The target is shikimate kinase from Acidobacteriota.

Target sequence: MKNVNGKWKMEKALIVITGFMGSGKSTVARALARRLDTQLVDLDREILKQEERSAKQIIEEDGEPLFREIETRVLRDVLKNNAAGVIALGGGAWTVPGNRVLITSAGGTTVWLDAPFNLCWQRIITSDDGRPLARNEQEALDLYTERRAAYASADLHVDATGNKTADEMALKIVKALAERER

Starting minibinder: MPPPDANSEEFRQIKQALLLNPDLSDEEFEKFLAGFEAEFPGIANEENRRRLRELRERLKAAR

Predicted starting complex, target first:
């Protein structure tokens, strides 16, 4: 359904993208926001903007517990602003129980980009910003394995095997969202 | 053996999320409880819901 000057819209939806580091969350979330004609917030970029330090810097300088408190506070602020239709989470954000409650309480539909570990690791080691929490492949694999239970609690699971563009992945998500609403 | 529901690490972190939101309206708080029930049904029993309400009332009184 379509309205005059955009006034006949589908009901406002909040879509939250989760998945391991290197799963393609940011690029897919951007493509999805474009397809849905809504705003994107990348939570790690919002943290960087507000704290003037990256997630990696905060964890290294102040520790992970403090970073998780900052992350939850910034997430709360993003959700209360109510401007974003798509939020891309950092790799650990959905593993935090408080964040899960806040997102679900805001009416968010969660989507797990389930990429194979070897694809995630390849993207991590070729990244220019040197960002992984893990110092080596085995630590990354342990973290990937540990986090899967939390990612599996997402409302939708979408395989991200690397054979689709970000826009093709976004279309796959739109179709999955439409099917869920039937 | 994991601790009882009230002392679970998951519940502790959910309490922390509420502590970071001291100014929730009544409607927003009820949505918080609904989200808790939806995401963590195994620990969202009557006692834990009561504990969150008590914590929220203390936050309101401190405002």
């Amino acid at each position: 359904m379509k309205n005059v000057n955009g006034k006949w819209k589908m009901e406002k939806a909040l879509i939250v993208i989760t998945g391991f580091m290197g799963s393609g969350k940011s690029t897919v979330a951007r493509a999805l926001a474009r397809r849905l004609d809504t705003q994107l917030v990348d939570l790690d970029r919002e943290i960087l903007k507000q704290e003037e330090r990256s997630a990696k810097q905060i964890i290294e300088e102040d520790g992970e517990p403090l970073f998780r408190e900052i992350e939850t506070r910034v997430l709360r602020d993003v959700l209360k602003n109510n401007a974003a239709g798509v939020i891309a989470l950092g790799g650990g954000a959905w593993t935090v129980p408080g964040n899960r409650v806040l997102i679900t309480s805001a009416g968010g539909t969660t989507v797990w980009l389930d990429a194979p570990f070897n694809l995630c690791w390849q993207r991590i080691i070729t990244s220019d910003d040197g960002r992984p929490l893990a110092r080596n492949e085995q630590e990354a694999l342990d973290l990937y394995t540990e986090r899967r239970a939390a990612y599996a609690s997402a409302d939708l699971h979408v395989d991200a095997t690397g054979n689709k563009t970000a826009d093709e992945m976004a279309l796959k998500i739109v179709k999955a969202l439409a099917e869920r609403e039937r | 053996m994991p601790p009882p529901d009230a002392n679970s690490e998951e519940f502790r972190q959910i309490k922390q999320a509420l502590l970071l939101n001291p100014d929730l309206s009544d409607e927003e708080f009820e949505k918080f409880l609904a989200g808790f029930e939806a995401e963590f049904p195994g620990i969202a029993n009557e006692e834990n819901r009561r504990r969150l309400r008590e914590l929220r009332e203390r936050l309101k009184a401190a405002r």

All structures and binding outcomes described here are computed, not measured.

Would you expect Asn21Glu/Phe36Val to loosen the starting binder's hold on the target?

Prediction: No, the hold is about the same. In a binder loop, Glu21 keeps the contact with target Arg76 and adds a salt bridge to it. In helix 2, the smaller Val36 still reaches target Val101. However, binder Asp23 loses its salt bridge to target Lys80, and binder Phe32 leaves target Leu102, so gains and losses may cancel. The starting design remains the current lead.

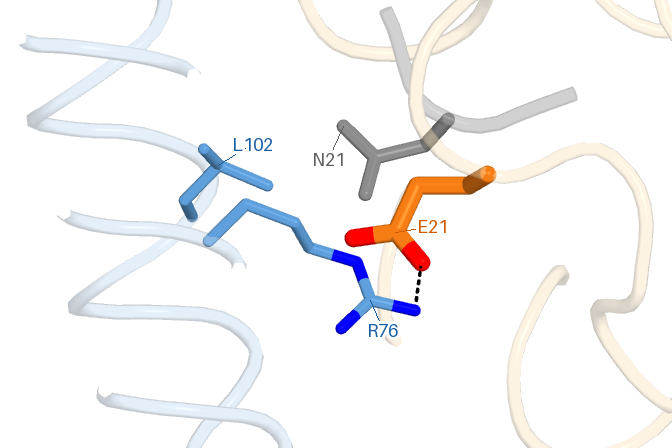
Asn21Glu is shown with target Arg76 and Leu102, with the old side chain gray, the new one orange and the target's residues blue. The close-ups each come from a single predicted structure, whose polar contacts are dashed; the text goes by what most predictions agree on, which may be fewer bonds.

Would you expect Gln13Asn/Glu39Lys to destabilise the binder–target complex?

Prediction: Yes, it is likely destabilised severely, and no reliable bound arrangement emerges. In the current lead, Gln13 of helix 1 rests on target Pro97. Glu39 of helix 2 lies against target Trp94, forms a salt bridge with Arg100 and hydrogen-bonds to Thr104. Lysine would bring a positive charge toward that arginine, a plausible penalty, although shortening Gln13 may also contribute.

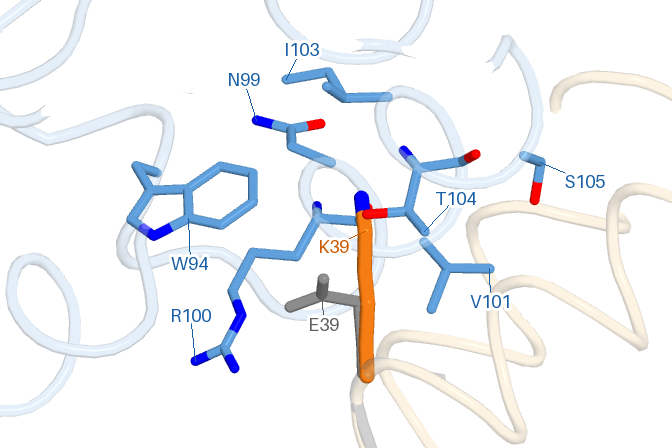
Glu39Lys is overlaid on the earlier pose, near target Trp94, Arg100 and Thr104.

What is the consequence of Phe32Ser/Ala38His for target engagement?

Prediction: Probably much weaker engagement, with no dependable placement of the binder. Its Phe32 normally covers target Val101 and Leu102, a hydrophobic pair that a small polar serine would struggle to shield. Binder Ala38 only grazes target Thr104, and histidine adds bulk there. Either helix 2 mutation could be responsible.

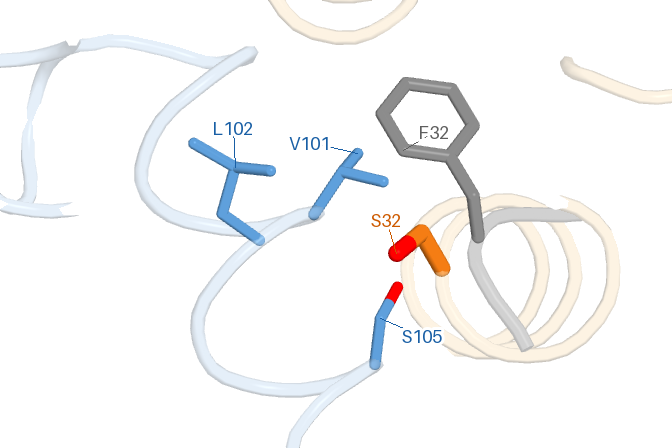
Phe32Ser is overlaid on the earlier pose, beside target Val101, Leu102 and Ser105.

Up, down, or flat: binding after Phe36Ile/Phe40Leu?

Prediction: Far down. In the current lead, Phe36 meets target Val101, while Phe40, in the loop after helix 2, spans target Pro97, Arg100 and Val101. The candidate has no trustworthy bound structure. Both replacements are hydrophobic, which suggests that side-chain size and shape matter around this patch too.

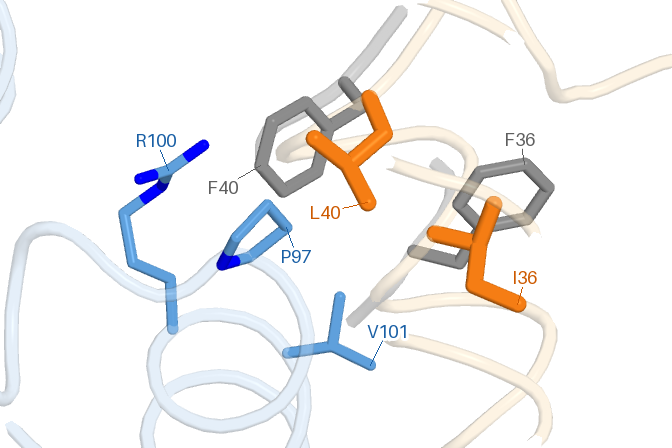
Phe36Ile and Phe40Leu appear with target Pro97, Arg100 and Val101.

Is the Lys31Arg/Glu39Leu candidate predicted to improve on the current lead?

Prediction: No, it is a large step backward. Binder Leu39 lies against target Arg100, Val101 and Thr104, but cannot make glutamate's salt bridge or side-chain hydrogen bond. Arg31 only brushes target Ser105, where Lys31 had a backbone hydrogen bond, and the bridge from binder Asp23 to target Lys80 disappears. Nonpolar contact apparently fails to repay these polar losses.

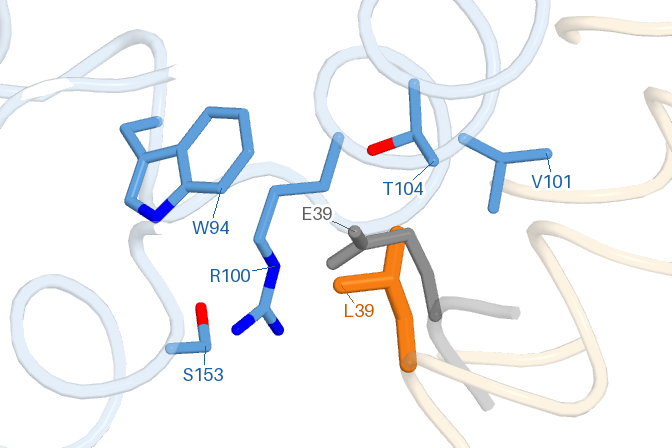
Glu39Leu is shown among target Trp94, Arg100, Val101 and Thr104.

Would you expect Asn7His/Gly35Ala to loosen the binder's hold?

Prediction: No, it tightens it. Gly35 in helix 2 scarcely reaches target Val101, Thr104 and Ser105, whereas alanine nestles against all three. Its methyl group plausibly fills a small gap, and alanine generally favors a helix more than glycine does. Binder position 7 has no lasting target contact in either form, so Ala35 is the likelier cause, though it is not tested alone.

The gain comes despite the loss of binder Asp23's bridge to target Lys80, Lys31's hydrogen bond to target Ser105 and Glu39's contact with target Trp94. This candidate becomes the current lead.

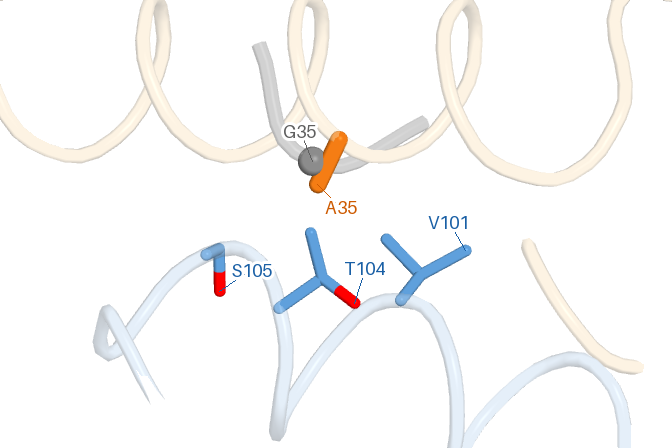
Gly35Ala faces target Val101, Thr104 and Ser105.

Would you expect Ile14Met/Glu39Leu to destabilise the complex?

Prediction: Yes, likely by a wide margin, leaving the binder's position uncertain. Leucine again removes the carboxylate that engages target Arg100 and Thr104. In helix 1, flexible methionine replaces the branched Ile14 that sits on target Pro97 and Val101. A second setback involving Glu39Leu points toward the glutamate's importance without clearing methionine.

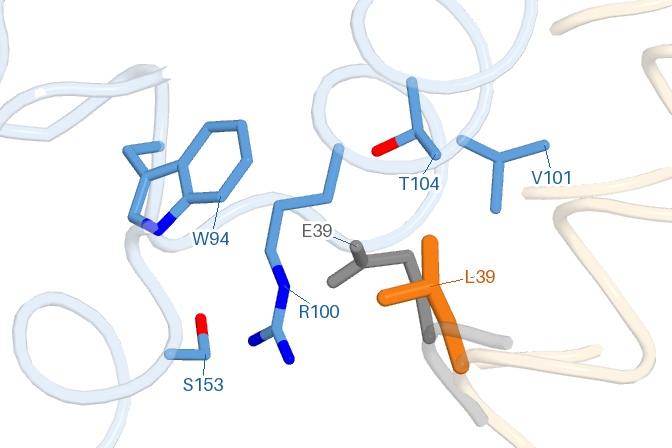
Glu39Leu appears near target Trp94, Arg100, Val101 and Thr104.

What does Lys31Arg/Phe40Leu do to target engagement?

Prediction: Probably little or nothing. Binder Arg31 skims target Ser105, as lysine does in the current lead. Leu40 keeps target Pro97 but gives up Arg100 and Val101. Binder Phe36 also loses target Val101, and Glu39 loses a backbone hydrogen bond to target Arg100. The contacts do not explain why these losses cost so little. Neither mutation is kept.

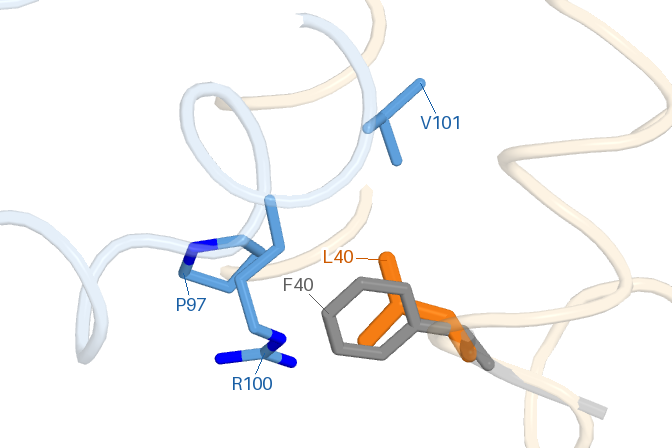
Phe40Leu is drawn with target Pro97, Arg100 and Val101.

Up, down, or flat: binding after Ile14Val/Phe36Ile?

Prediction: Sharply down. Binder Val14, a carbon smaller than isoleucine, retains target Pro97 but no longer reaches Val101. Ile36 still touches that valine. Thinner hydrophobic coverage may explain the drop, but Phe36Ile has now appeared in two poor candidates and could share the blame, even though valine was tolerated at that position.

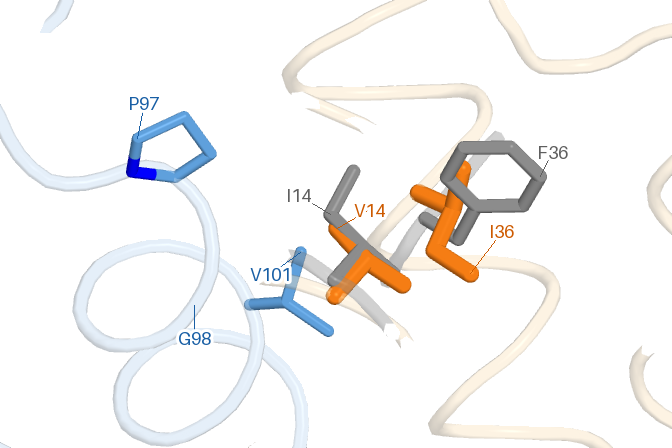
Ile14Val and Phe36Ile are shown around target Pro97, Gly98 and Val101.

Is Glu10Lys/Ala35Val predicted to be an improvement on the current lead?

Prediction: No, a major step backward. Binder Lys10 still meets target Pro97, and Val35 keeps alanine's partners. Elsewhere, binder Gln13 and Lys31 gain contact with target Val96 and Ser105 respectively, but Phe36 loses target Val101 and Glu39 loses its hydrogen bonds to target Arg100 and Thr104. The bulkier valine may nudge helix 2 out of place, though the charge reversal at position 10 cannot be excluded.

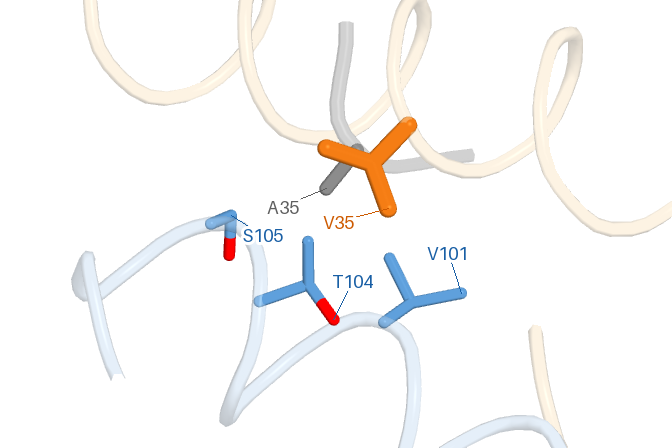
Ala35Val is drawn beside target Val101, Thr104 and Ser105.

Would you expect Leu24Phe/Lys31Arg to loosen the hold on the target?

Prediction: No, the hold tightens. Binder Arg31 now hydrogen-bonds to the backbone of target Ser105, a task suited to its long reach and guanidinium group. In the binder's loop, Phe24 lightly touches target Leu102, where leucine had no steady contact, and Asp23 regains its salt bridge with target Lys80.

Earlier candidates carrying Lys31Arg did not improve, so Phe24 may help settle the loop and its neighbours, or the two may work together. Both mutations are carried into the current lead.

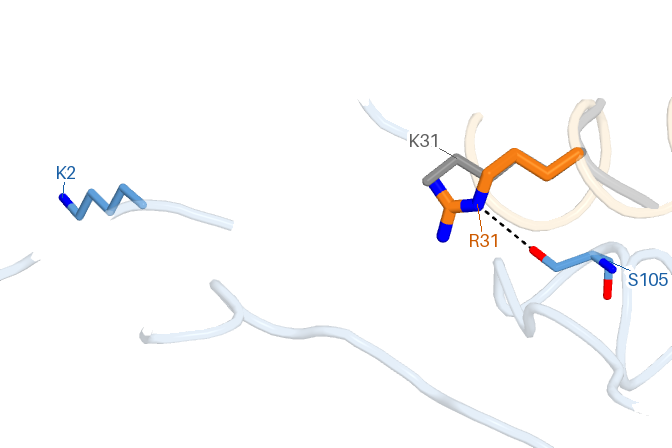
Lys31Arg appears with target Lys2 and Ser105.

Would you expect Leu20Tyr/Glu39Leu to destabilise the complex?

Prediction: Yes, it is likely much less stable, and no convincing binding geometry is found. In the current lead, Leu20 of helix 1 leans on target Thr72 and Arg73 and makes a backbone hydrogen bond to Arg76. Tyrosine may be too large there, while Leu39 again forfeits the salt bridge to target Arg100. Their effects cannot be separated.

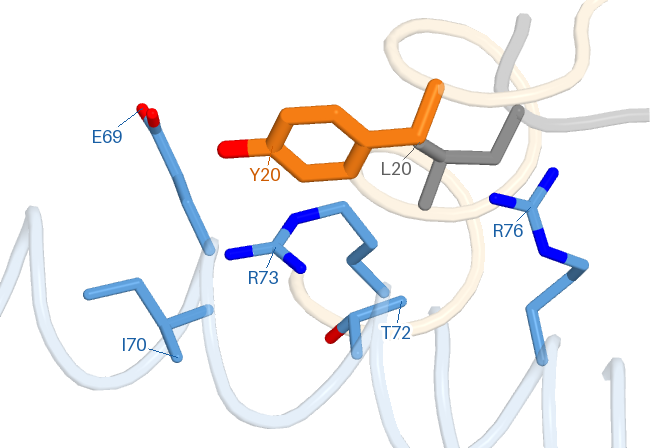
Leu20Tyr is overlaid on the earlier pose, near target Thr72, Arg73 and Arg76.

What follows from Ala6Arg/Leu20Tyr for target engagement?

Prediction: Probably far weaker engagement, again without a well-defined complex. This time binder Glu39 is intact, and Ala6 has no regular target contact to lose. That strengthens the suspicion that tyrosine's rigid ring fits poorly against target Thr72 and Arg73, although Arg6 could act indirectly.

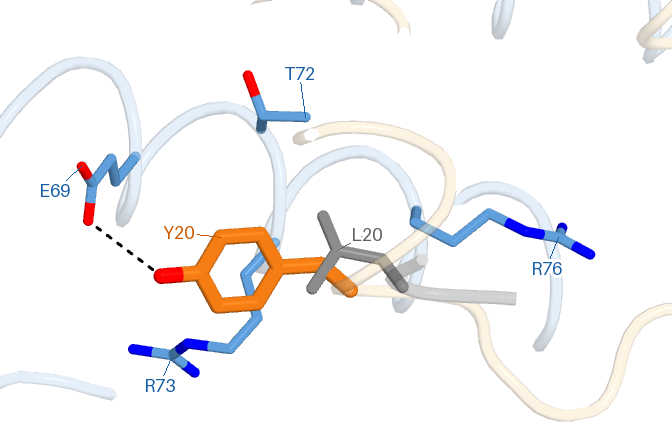
Leu20Tyr is shown with target Glu69, Thr72, Arg73 and Arg76.

Up, down, or flat: binding after Glu10Asn/Ala17His?

Prediction: Steeply down, with the bound arrangement unresolved. Ala17 in binder helix 1 sits against target Gly98 and Leu102. Glycine's lack of a side chain lets a helix approach closely, so there may be no room for a histidine ring. The shorter Asn10 could also weaken the contact with target Pro97.

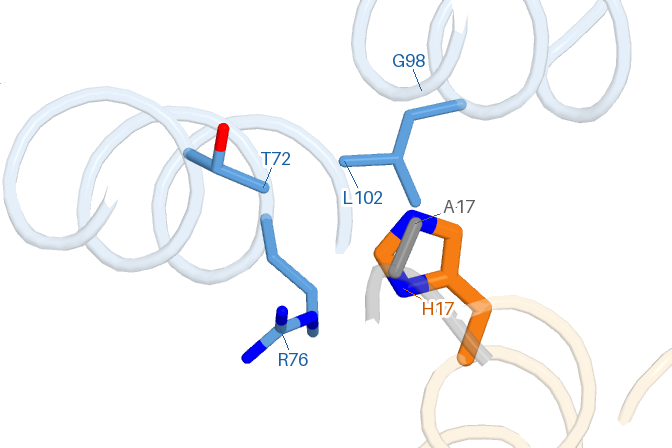
Ala17His appears among target Thr72, Arg76, Gly98 and Leu102.

Is Ala35Leu/Phe40Ser expected to improve on the current lead?

Prediction: No, it falls far behind and cannot be placed reliably on the target. Leucine adds bulk where binder Ala35 already meets target Val101, Thr104 and Ser105. Serine removes the ring covering target Pro97, Arg100 and Val101. Crowding at one site and a gap at the other are both plausible.

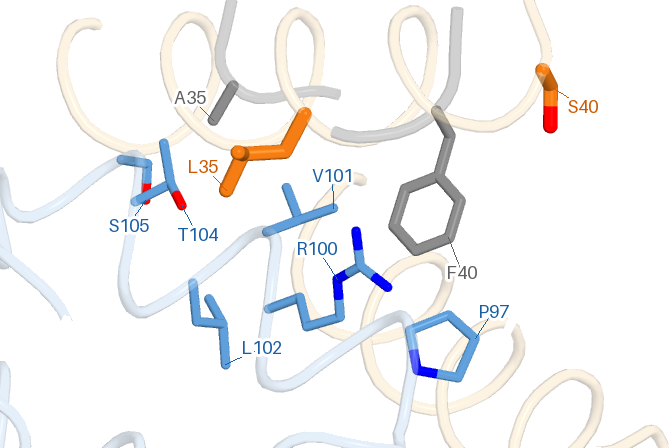
Ala35Leu and Phe40Ser are overlaid on the earlier pose, with target Pro97, Arg100, Val101, Thr104 and Ser105.

Would you expect Asn21Gln/Phe40Ile to loosen the binder's hold?

Prediction: Yes, it loosens. Binder Gln21 preserves the contact with target Arg76, but Ile40 reaches only target Pro97, losing Arg100 and Val101. Binder Gln13 and Phe32 also part from target Pro97 and Leu102 respectively, while Glu39 gains packing against target Arg100. Leu40 had the same reduced reach without an evident penalty, so isoleucine's branching or these wider shifts may matter more than the missing ring.

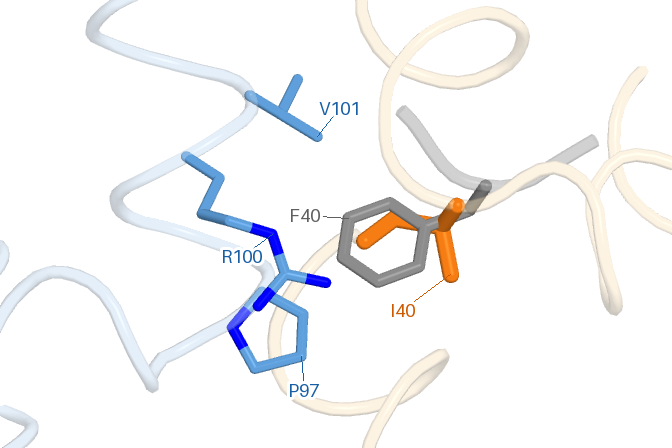
Phe40Ile is drawn beside target Pro97, Arg100 and Val101.

Would you expect Phe32Tyr/Ala35Glu to destabilise the complex?

Prediction: Yes, likely to a large degree, with no credible bound structure remaining. Binder Tyr32 adds a hydroxyl to the ring that contacts hydrophobic target Val101 and Leu102. Glu35 puts length and charge into alanine's close fit against target Val101, Thr104 and Ser105. Burying either polar group could be costly.

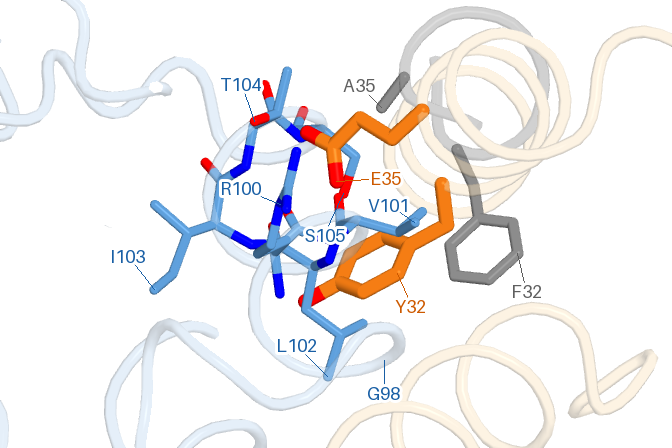
Phe32Tyr and Ala35Glu are overlaid on the earlier pose, near target Val101, Leu102, Thr104 and Ser105.

How does Ile14Tyr/Ala35Leu affect target engagement?

Prediction: Engagement is probably much weaker, and the binder's placement is uncertain. Binder Ile14 and Ala35 approach target Val101 from different helices, and enlarging both may hold those helices away from the surface. This agrees with the other candidates that enlarge Ala35, though each carries a second mutation.

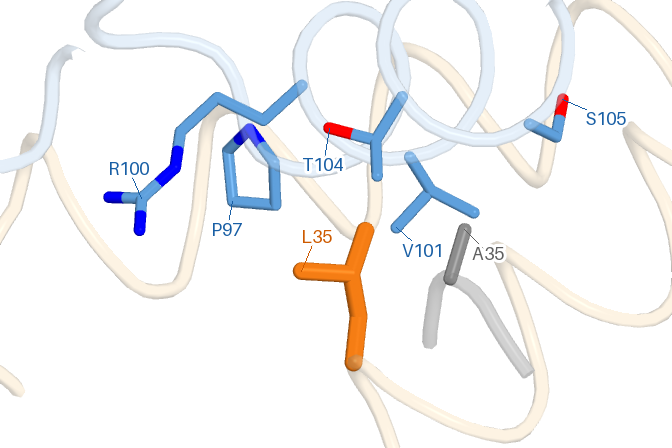
Ala35Leu is overlaid on the earlier pose, beside target Val101, Thr104 and Ser105.

The best design overall carries Asn7His/Leu24Phe/Lys31Arg/Gly35Ala. It is predicted to bind far better than the starting design, and its interface is modelled with confidence.

Final sequence: MPPPDAHSEEFRQIKQALLLNPDFSDEEFERFLAAFEAEFPGIANEENRRRLRELRERLKAAR

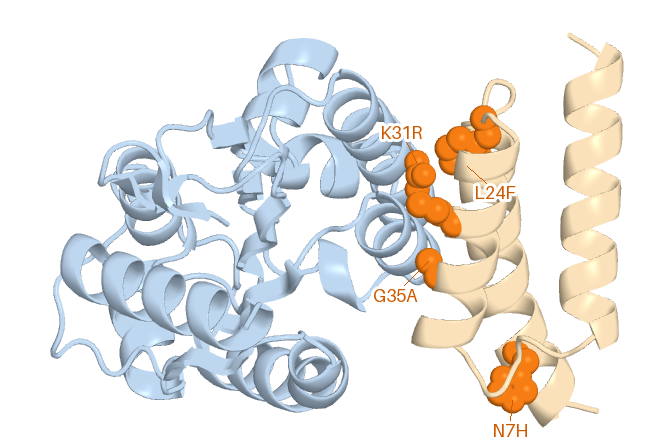
The whole final complex shows the target in pale blue and the binder in pale orange, with side chains that differ from the start as orange spheres.

What does this target want from a binder?

The predictions favor closely fitted hydrophobic side chains around target Pro97, Val101 and Leu102, supplied by binder Ile14, Phe32 and Phe40, with leucine tolerated at position 40 in one candidate. Where the helices come close to the target, at binder positions 17 and 35, they favor alanine. Leu20 extends the interface to target Thr72, Arg73 and Arg76.

Around that core, they favor matched polar partners: binder Glu39 for target Arg100 and Thr104, Asp23 for target Lys80, and Arg31, accompanied by Phe24, for the backbone of target Ser105.

They argue against replacing Glu39 with a nonpolar or positive residue, exceeding alanine's size at 17 or 35, putting tyrosine at 20 or isoleucine at 36, and swapping the core phenylalanines for serine. Because every candidate pairs two mutations, these preferences for individual positions remain inferences.